Swaps in a minibinder against a DUF4406 domain-containing protein

The target is a DUF4406 domain-containing protein from the Terrabacteria group, possibly just one domain of it.

Target sequence: MRLYIAGPMSGYPEFNFPAFHDAARCLRGQGYDVVNPAELETEDTTKCWAFYARRSVGLLVKDCDAVVLLSGWVDSRGALLEAIVARALGLPFYRLVGSSLELCSTEHVDQVIESRLNLLLR

Starting binder sequence: WREKRIRGIAELAAAQTREERGRAAYNLLLFALELLDNLGDPEAREQFRLLVHQMMEVGRKVSQ

This is the structural model for those sequences.
Amino acid sequence: MRLYIAGPMSGYPEFNFPAFHDAARCLRGQGYDVVNPAELETEDTTKCWAFYARRSVGLLVKDCDAVVLLSGWVDSRGALLEAIVARALGLPFYRLVGSSLELCSTEHVDQVIESRLNLLLR
Amino acid sequence: WREKRIRGIAELAAAQTREERGRAAYNLLLFALELLDNLGDPEAREQFRLLVHQMMEVGRKVSQ
């Protein structure tokens, strides 16, 4: 089972990379295969988010089976787009609570997407 | 933009394999990024809202 980590980066200290790396370490330690976008973005920091989004979402649509949502994902335009794409693919969503994955209902994810869409388009 | 949204959603809805759905969804992400660069235009705002709703609707059917 390959997990894609989605969460906020811009506007956070160190682009929130520590949170991404901690989640990846935790999940890999449990035997999951993990795509961690923060590992991809360390290659060239001069590119805009849209460049990295194209690369990381390419991996999401190709090989990932589920999305793991980090705390604060609802405030991230990037995580919103990732969630919309994963939702279109019918992928399940989880939250990492401590060291445990907790399934997010698709209804809850849809409600959050709708709410953030309305805020984005104000 | 309306024609691109309609064509892209039709491709997503017609997809029968994970590879087809992934390709269609990725192309729609690229279109979404184009719309986001243009949100000052009311048409782009309307198309982005419709795009998101339609992608989620297709996803609900896949999840069943």

Every structure and binding outcome described here is predicted by computation, not measured.

Q: Binder M56, in helix 3, lies against target D110 and I113, and V62 meets target G90. What does M56L+V62I do?

A: Computed binding goes up, and this design becomes the current lead. L56 keeps the old contacts and adds target R87 and E114, while I62 only grazes target A88, L89 and G90. Branched leucine may fit better among the carbon portions of those charged side chains, but neither swap is tested alone.

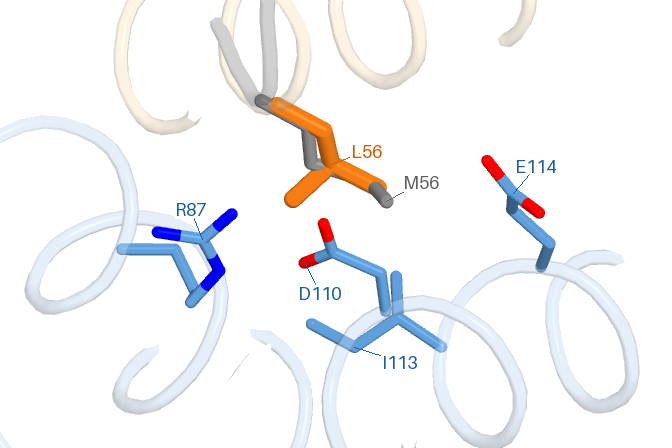
M56L with target R87, D110, I113 and E114, showing the old side chain in gray, the new one in orange and target residues in blue. Here and below, any dashes link polar atoms that lie close in one sampled model; the text goes by what most predictions agree on, which may be fewer bonds.

Q: Binder R18, in helix 2, hydrogen-bonds to the backbone of target L60, V61 and C64, and L56 touches target R87, D110, I113 and E114. How does R18Y+L56I fare?

A: It ranks lower than the current lead and is dropped. Y18 bonds to the backbone of target K62 and D63 instead, and I56 loses target R87 and E114. Arginine can engage several carbonyls at a helix end in a way tyrosine cannot, though either swap could be responsible.

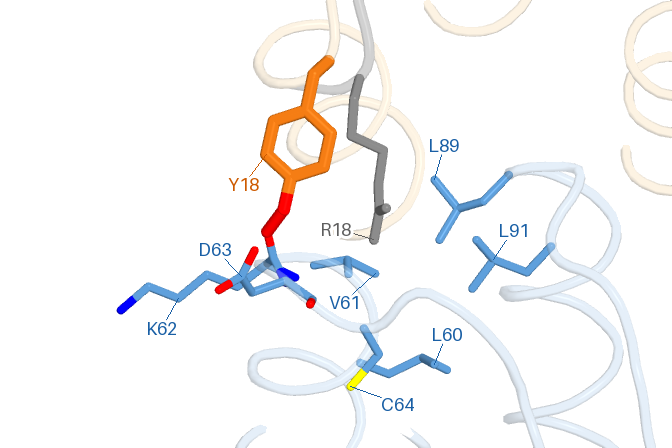
R18Y beside target L60, V61, K62, D63 and C64.

Q: In binder helix 2, A25 rests on target L89 and L36 on target L81. What happens with A25Y+L36W?

A: The pair is computed to be strongly unfavorable and is discarded. The binder can no longer be placed reliably, so there are no new contacts to read. Crowding by one or both large rings is plausible but unproven.

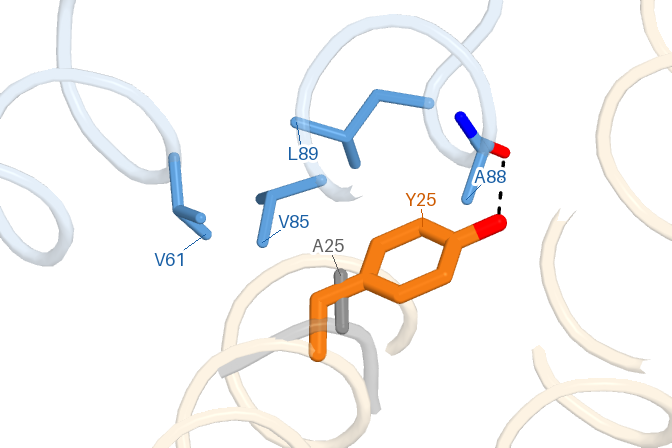
A25Y near target V61, V85, A88 and L89.

Q: Also in helix 2, binder L29 touches target V57 and V85, and L30 lies along target R54. What comes of L29F+L30E?

A: Computed binding is about level, so the current lead stays. F29 adds target A53, R54 and L81, and E30 forms a salt bridge with target R54. Meanwhile, binder Y26 and R45 lose hydrogen bonds to the target backbone. Gains and losses may be cancelling.

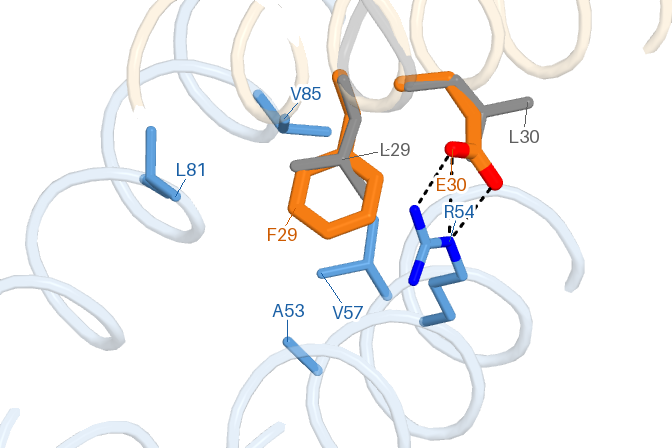
L29F+L30E with target A53, R54, V57, L81 and V85.

Q: What about L29F alone, replacing the binder leucine that touches target V57 and V85?

A: It is expected to enhance affinity and joins M56L+V62I in the current lead. F29 retains both valines and reaches target A53 and R54, probably covering this largely nonpolar patch more fully. The comparison also implies that L30E offsets the benefit in the previous trial, despite its salt bridge.

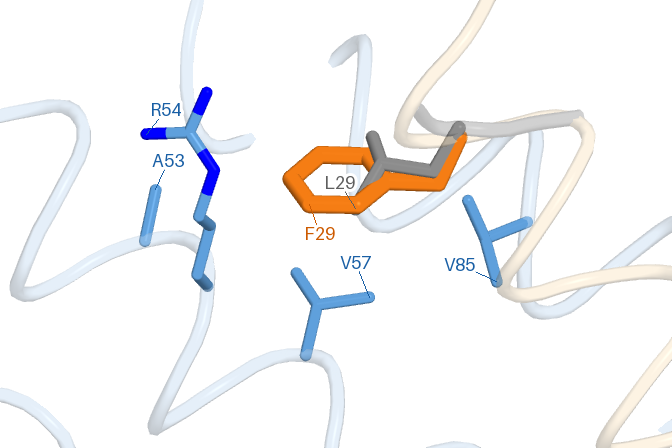
L29F with target A53, R54, V57 and V85.

Q: Binder A32, in helix 2, has no lasting hold on the target, while F48, in helix 3, meets target L81, L120 and L121. Does A32M+F48Y change anything?

A: The ranking hardly moves, and neither swap is kept. M32 reaches target L81 and I84, while Y48 contacts target L117 and L120, giving up L81 and L121. The nonpolar contact seems to be rearranged without net benefit.

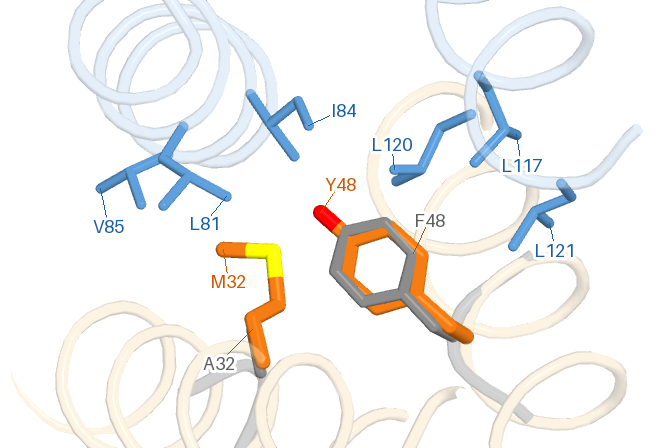
F48Y and A32M among target L81, I84, V85, L117, L120 and L121.

Q: Binder I6, in helix 1, makes no consistent target contact, and F48 sits among target L81, L120 and L121. How does I6K+F48R compare?

A: Computed binding goes down, and the current lead stands. K6 also stays clear of the target. R48 hydrogen-bonds to the backbone of target L120 and L121 but loses the ring's nonpolar contacts. A charge probably suits this leucine cluster poorly, although I6K could also affect the binder's fold.

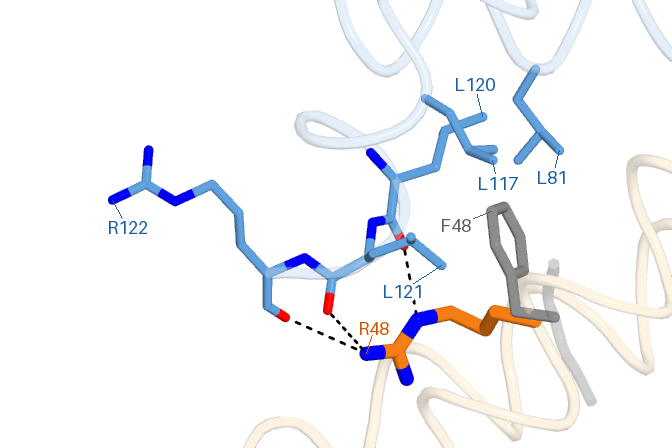
R48 from the F48R swap, near target L81, L117, L120, L121 and R122.

Q: Binder G40, in a loop, has no regular target partner. What results from G40D+F48Y, which also alters the ring against target L81, L120 and L121?

A: The effect is computed to be roughly neutral, and the pair is left behind. D40 finds no partner either. Y48 touches target L117, L120 and L121, while binder F29 and A32 pick up target L81. Tyrosine may preserve enough of the aromatic contact to hold even.

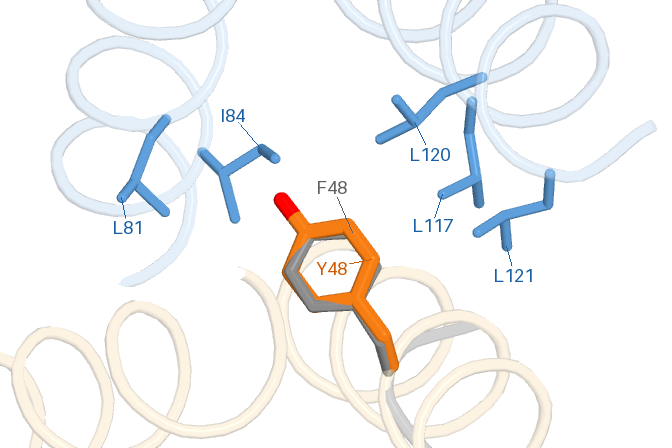
F48Y with target L81, I84, L117, L120 and L121.

Q: Binder L30 leans on target R54. What is the effect of L30S?

A: This swap is expected to reduce affinity and is not adopted. S30 hydrogen-bonds to target R54, but binder Y26 loses its bond to that residue's backbone. A small polar group seems a poor trade for leucine's cover of the arginine's carbon chain.

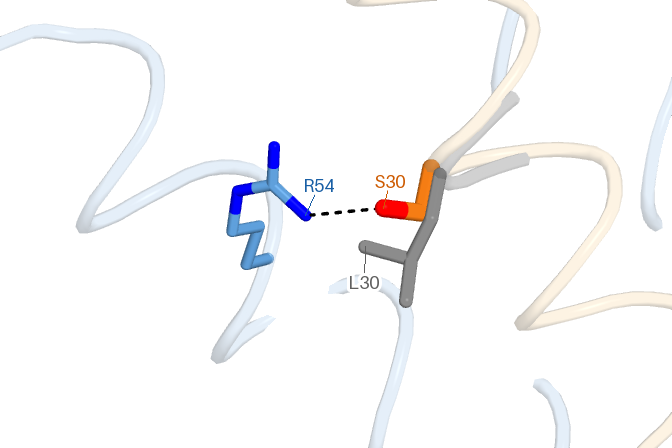
L30S next to target R54.

Q: Binder L12, in helix 1, just brushes target A88. R60, in helix 3, forms a salt bridge with target D110 but sits near the like charge of target R87. Where does L12N+R60D rank?

A: Far lower than the current lead, which is retained. N12 has no persistent target contact. D60 reverses the charge pattern, pairing with target R87 while facing the negative D110, and binder R21 loses target L89. The reversal may be a bad exchange, or polar N12 may unsettle the binder's helices; the trial cannot separate these.

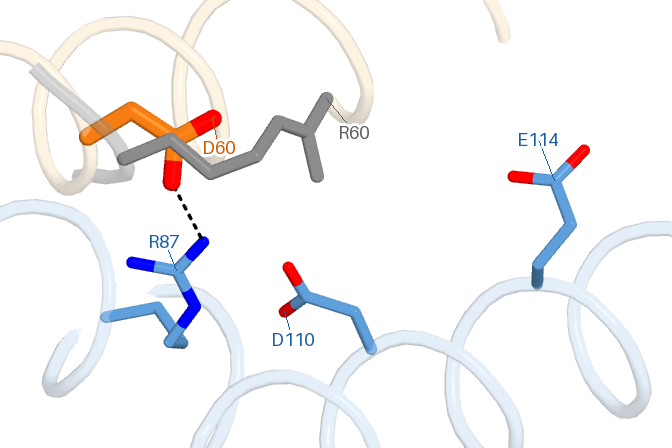
R60D with target R87, D110 and E114.

Q: Binder R21, in helix 2, lies on target L89, and M55, in helix 3, touches target I84 and A88. What does R21F+M55I bring?

A: Computed binding goes down sharply, so both swaps are dropped. F21 only skims target A88 and L89, I55 keeps the methionine's partners, and binder L30 loses target R54. Stiffer side chains may fit less well here, but the contacts do not explain so large a fall.

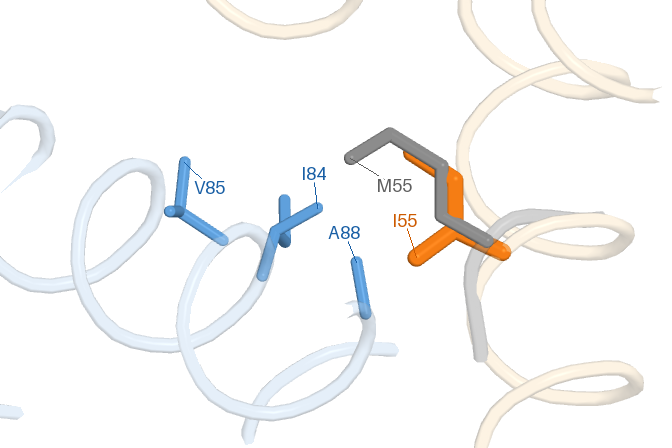
M55I with target I84, V85 and A88.

Q: How does L30D fare in place of the binder leucine lying along target R54?

A: It is computed to be unfavorable, and leucine stays. D30 makes a salt bridge with target R54, yet binder Y26 and R45 lose hydrogen bonds to the target backbone. Glutamate, serine and aspartate all come with loss of the Y26 bond, suggesting that leucine's nonpolar contact helps seat helix 2.

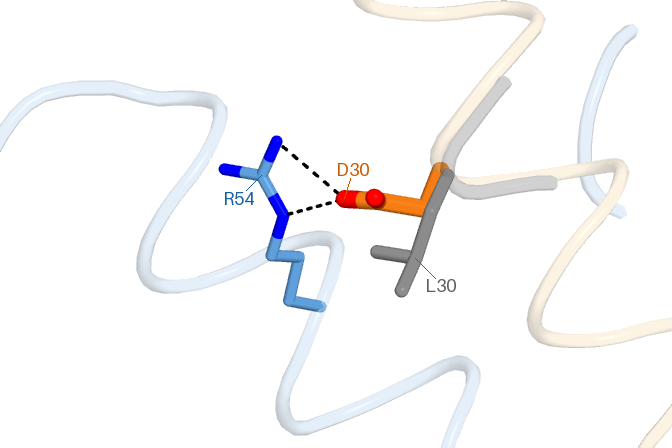
L30D next to target R54.

Q: Binder V52, within helix 3, contacts target I84 and L117. What follows from V52P?

A: The design ranks lower and is set aside. P52 touches the same residues, though binder F48 loses target L120. Proline cannot donate a backbone hydrogen bond, so strain in the helix is a likely cause.

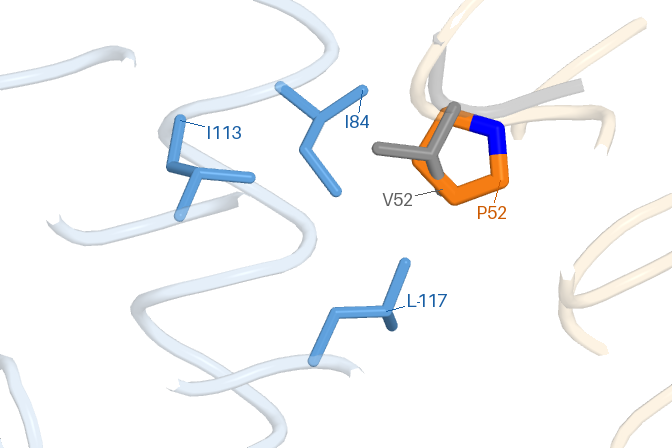
V52P with target I84, I113 and L117.

Q: In binder helix 3, R49 rests against target L121, and L56 against target R87, D110, I113 and E114. What is predicted for R49W+L56H?

A: The pair is expected to reduce affinity and is not carried forward. W49 keeps target L121 and hydrogen-bonds to N118. H56 bonds to target E114 and gains I84 but loses R87. In helix 2, binder R18, A25 and F29 lose contacts with target L60, L89 and R54, respectively. One or both rings may shift the binder enough to outweigh the new bonds.

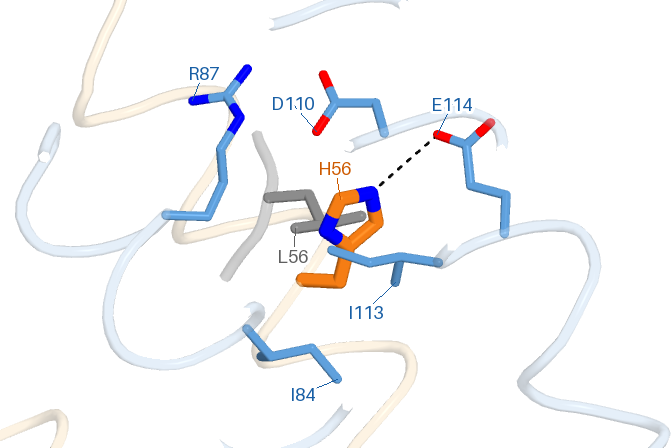
L56H among target I84, R87, D110, I113 and E114.

Q: Binder L36 touches target L81. What happens with L36A?

A: Computed binding is essentially unchanged, and the current lead keeps its leucine. A36 makes only glancing contact with target R77, and binder F48 also loses target L81. This suggests that the leucine at 36 contributes little.

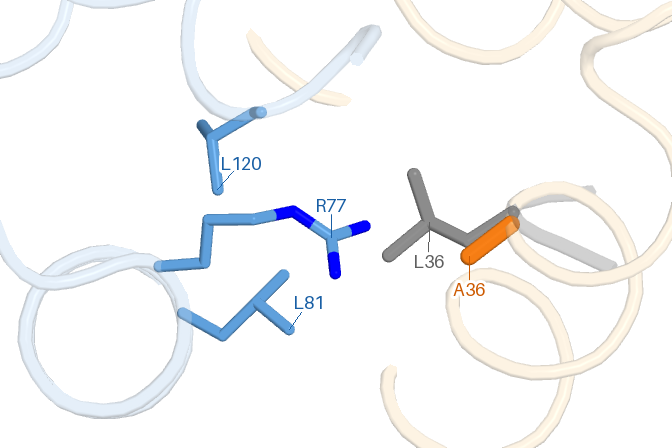
L36A near target R77, L81 and L120.

Q: Binder F48 meets target L81, L120 and L121. What does F48Y do by itself?

A: It ranks about the same and is not kept. Y48 contacts target L117 instead, while binder F29 and A32 take up target L81 and L39 reaches target L120. Neighbors appear to compensate as the ring shifts, with no evident benefit from the hydroxyl.

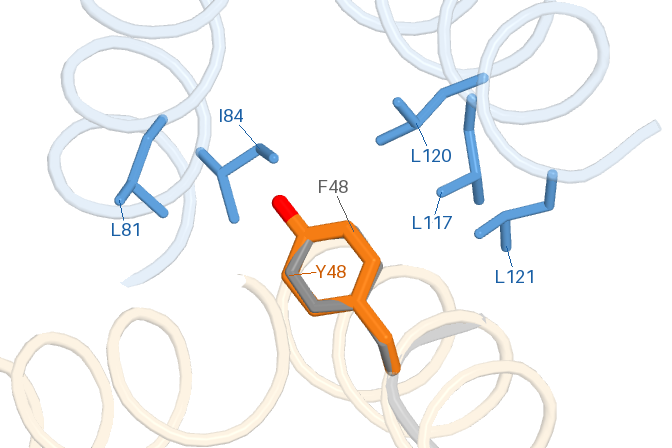
F48Y alongside target L81, I84, L117, L120 and L121.

The best design overall carries L29F+M56L+V62I. It ranks far higher than the starting binder, and its interface is predicted with confidence.

Final binder sequence: WREKRIRGIAELAAAQTREERGRAAYNLFLFALELLDNLGDPEAREQFRLLVHQMLEVGRKISQ

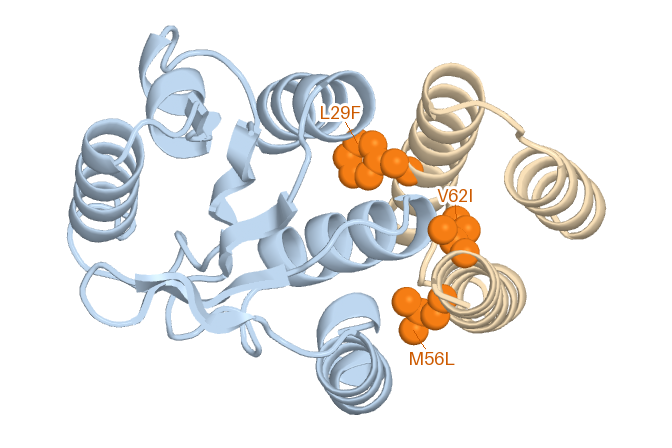
The final complex, with the target in pale blue, the binder in pale orange and side chains that differ from the start as orange spheres.

Q: What does this target want from a binder?

A: The predictions favor broad nonpolar contact from binder helices 2 and 3. The clearest preferences are phenylalanine at 29, against target A53, R54, V57 and V85, and leucine at 30, along target R54. In helix 3, they favor valine over proline at 52, against target I84 and L117, and accept phenylalanine or tyrosine at 48, near the target's terminal leucines. Leucine at 56 is favored together with isoleucine at 62, while position 36 tolerates alanine.

The best model also retains binder R18 and Y26 for hydrogen bonds to the target backbone, R21 and A25 against target L89, M55 against target I84 and A88, and R60 paired with target D110. None of these is tested alone.

The predictions argue against serine or acidic residues at 30 and proline at 52. The steepest predicted losses come from A25Y+L36W, L12N+R60D and R21F+M55I, with smaller ones from R18Y+L56I, I6K+F48R and R49W+L56H, so these are best avoided as pairs. In these models, a new hydrogen bond or salt bridge does not make up for lost nonpolar fit.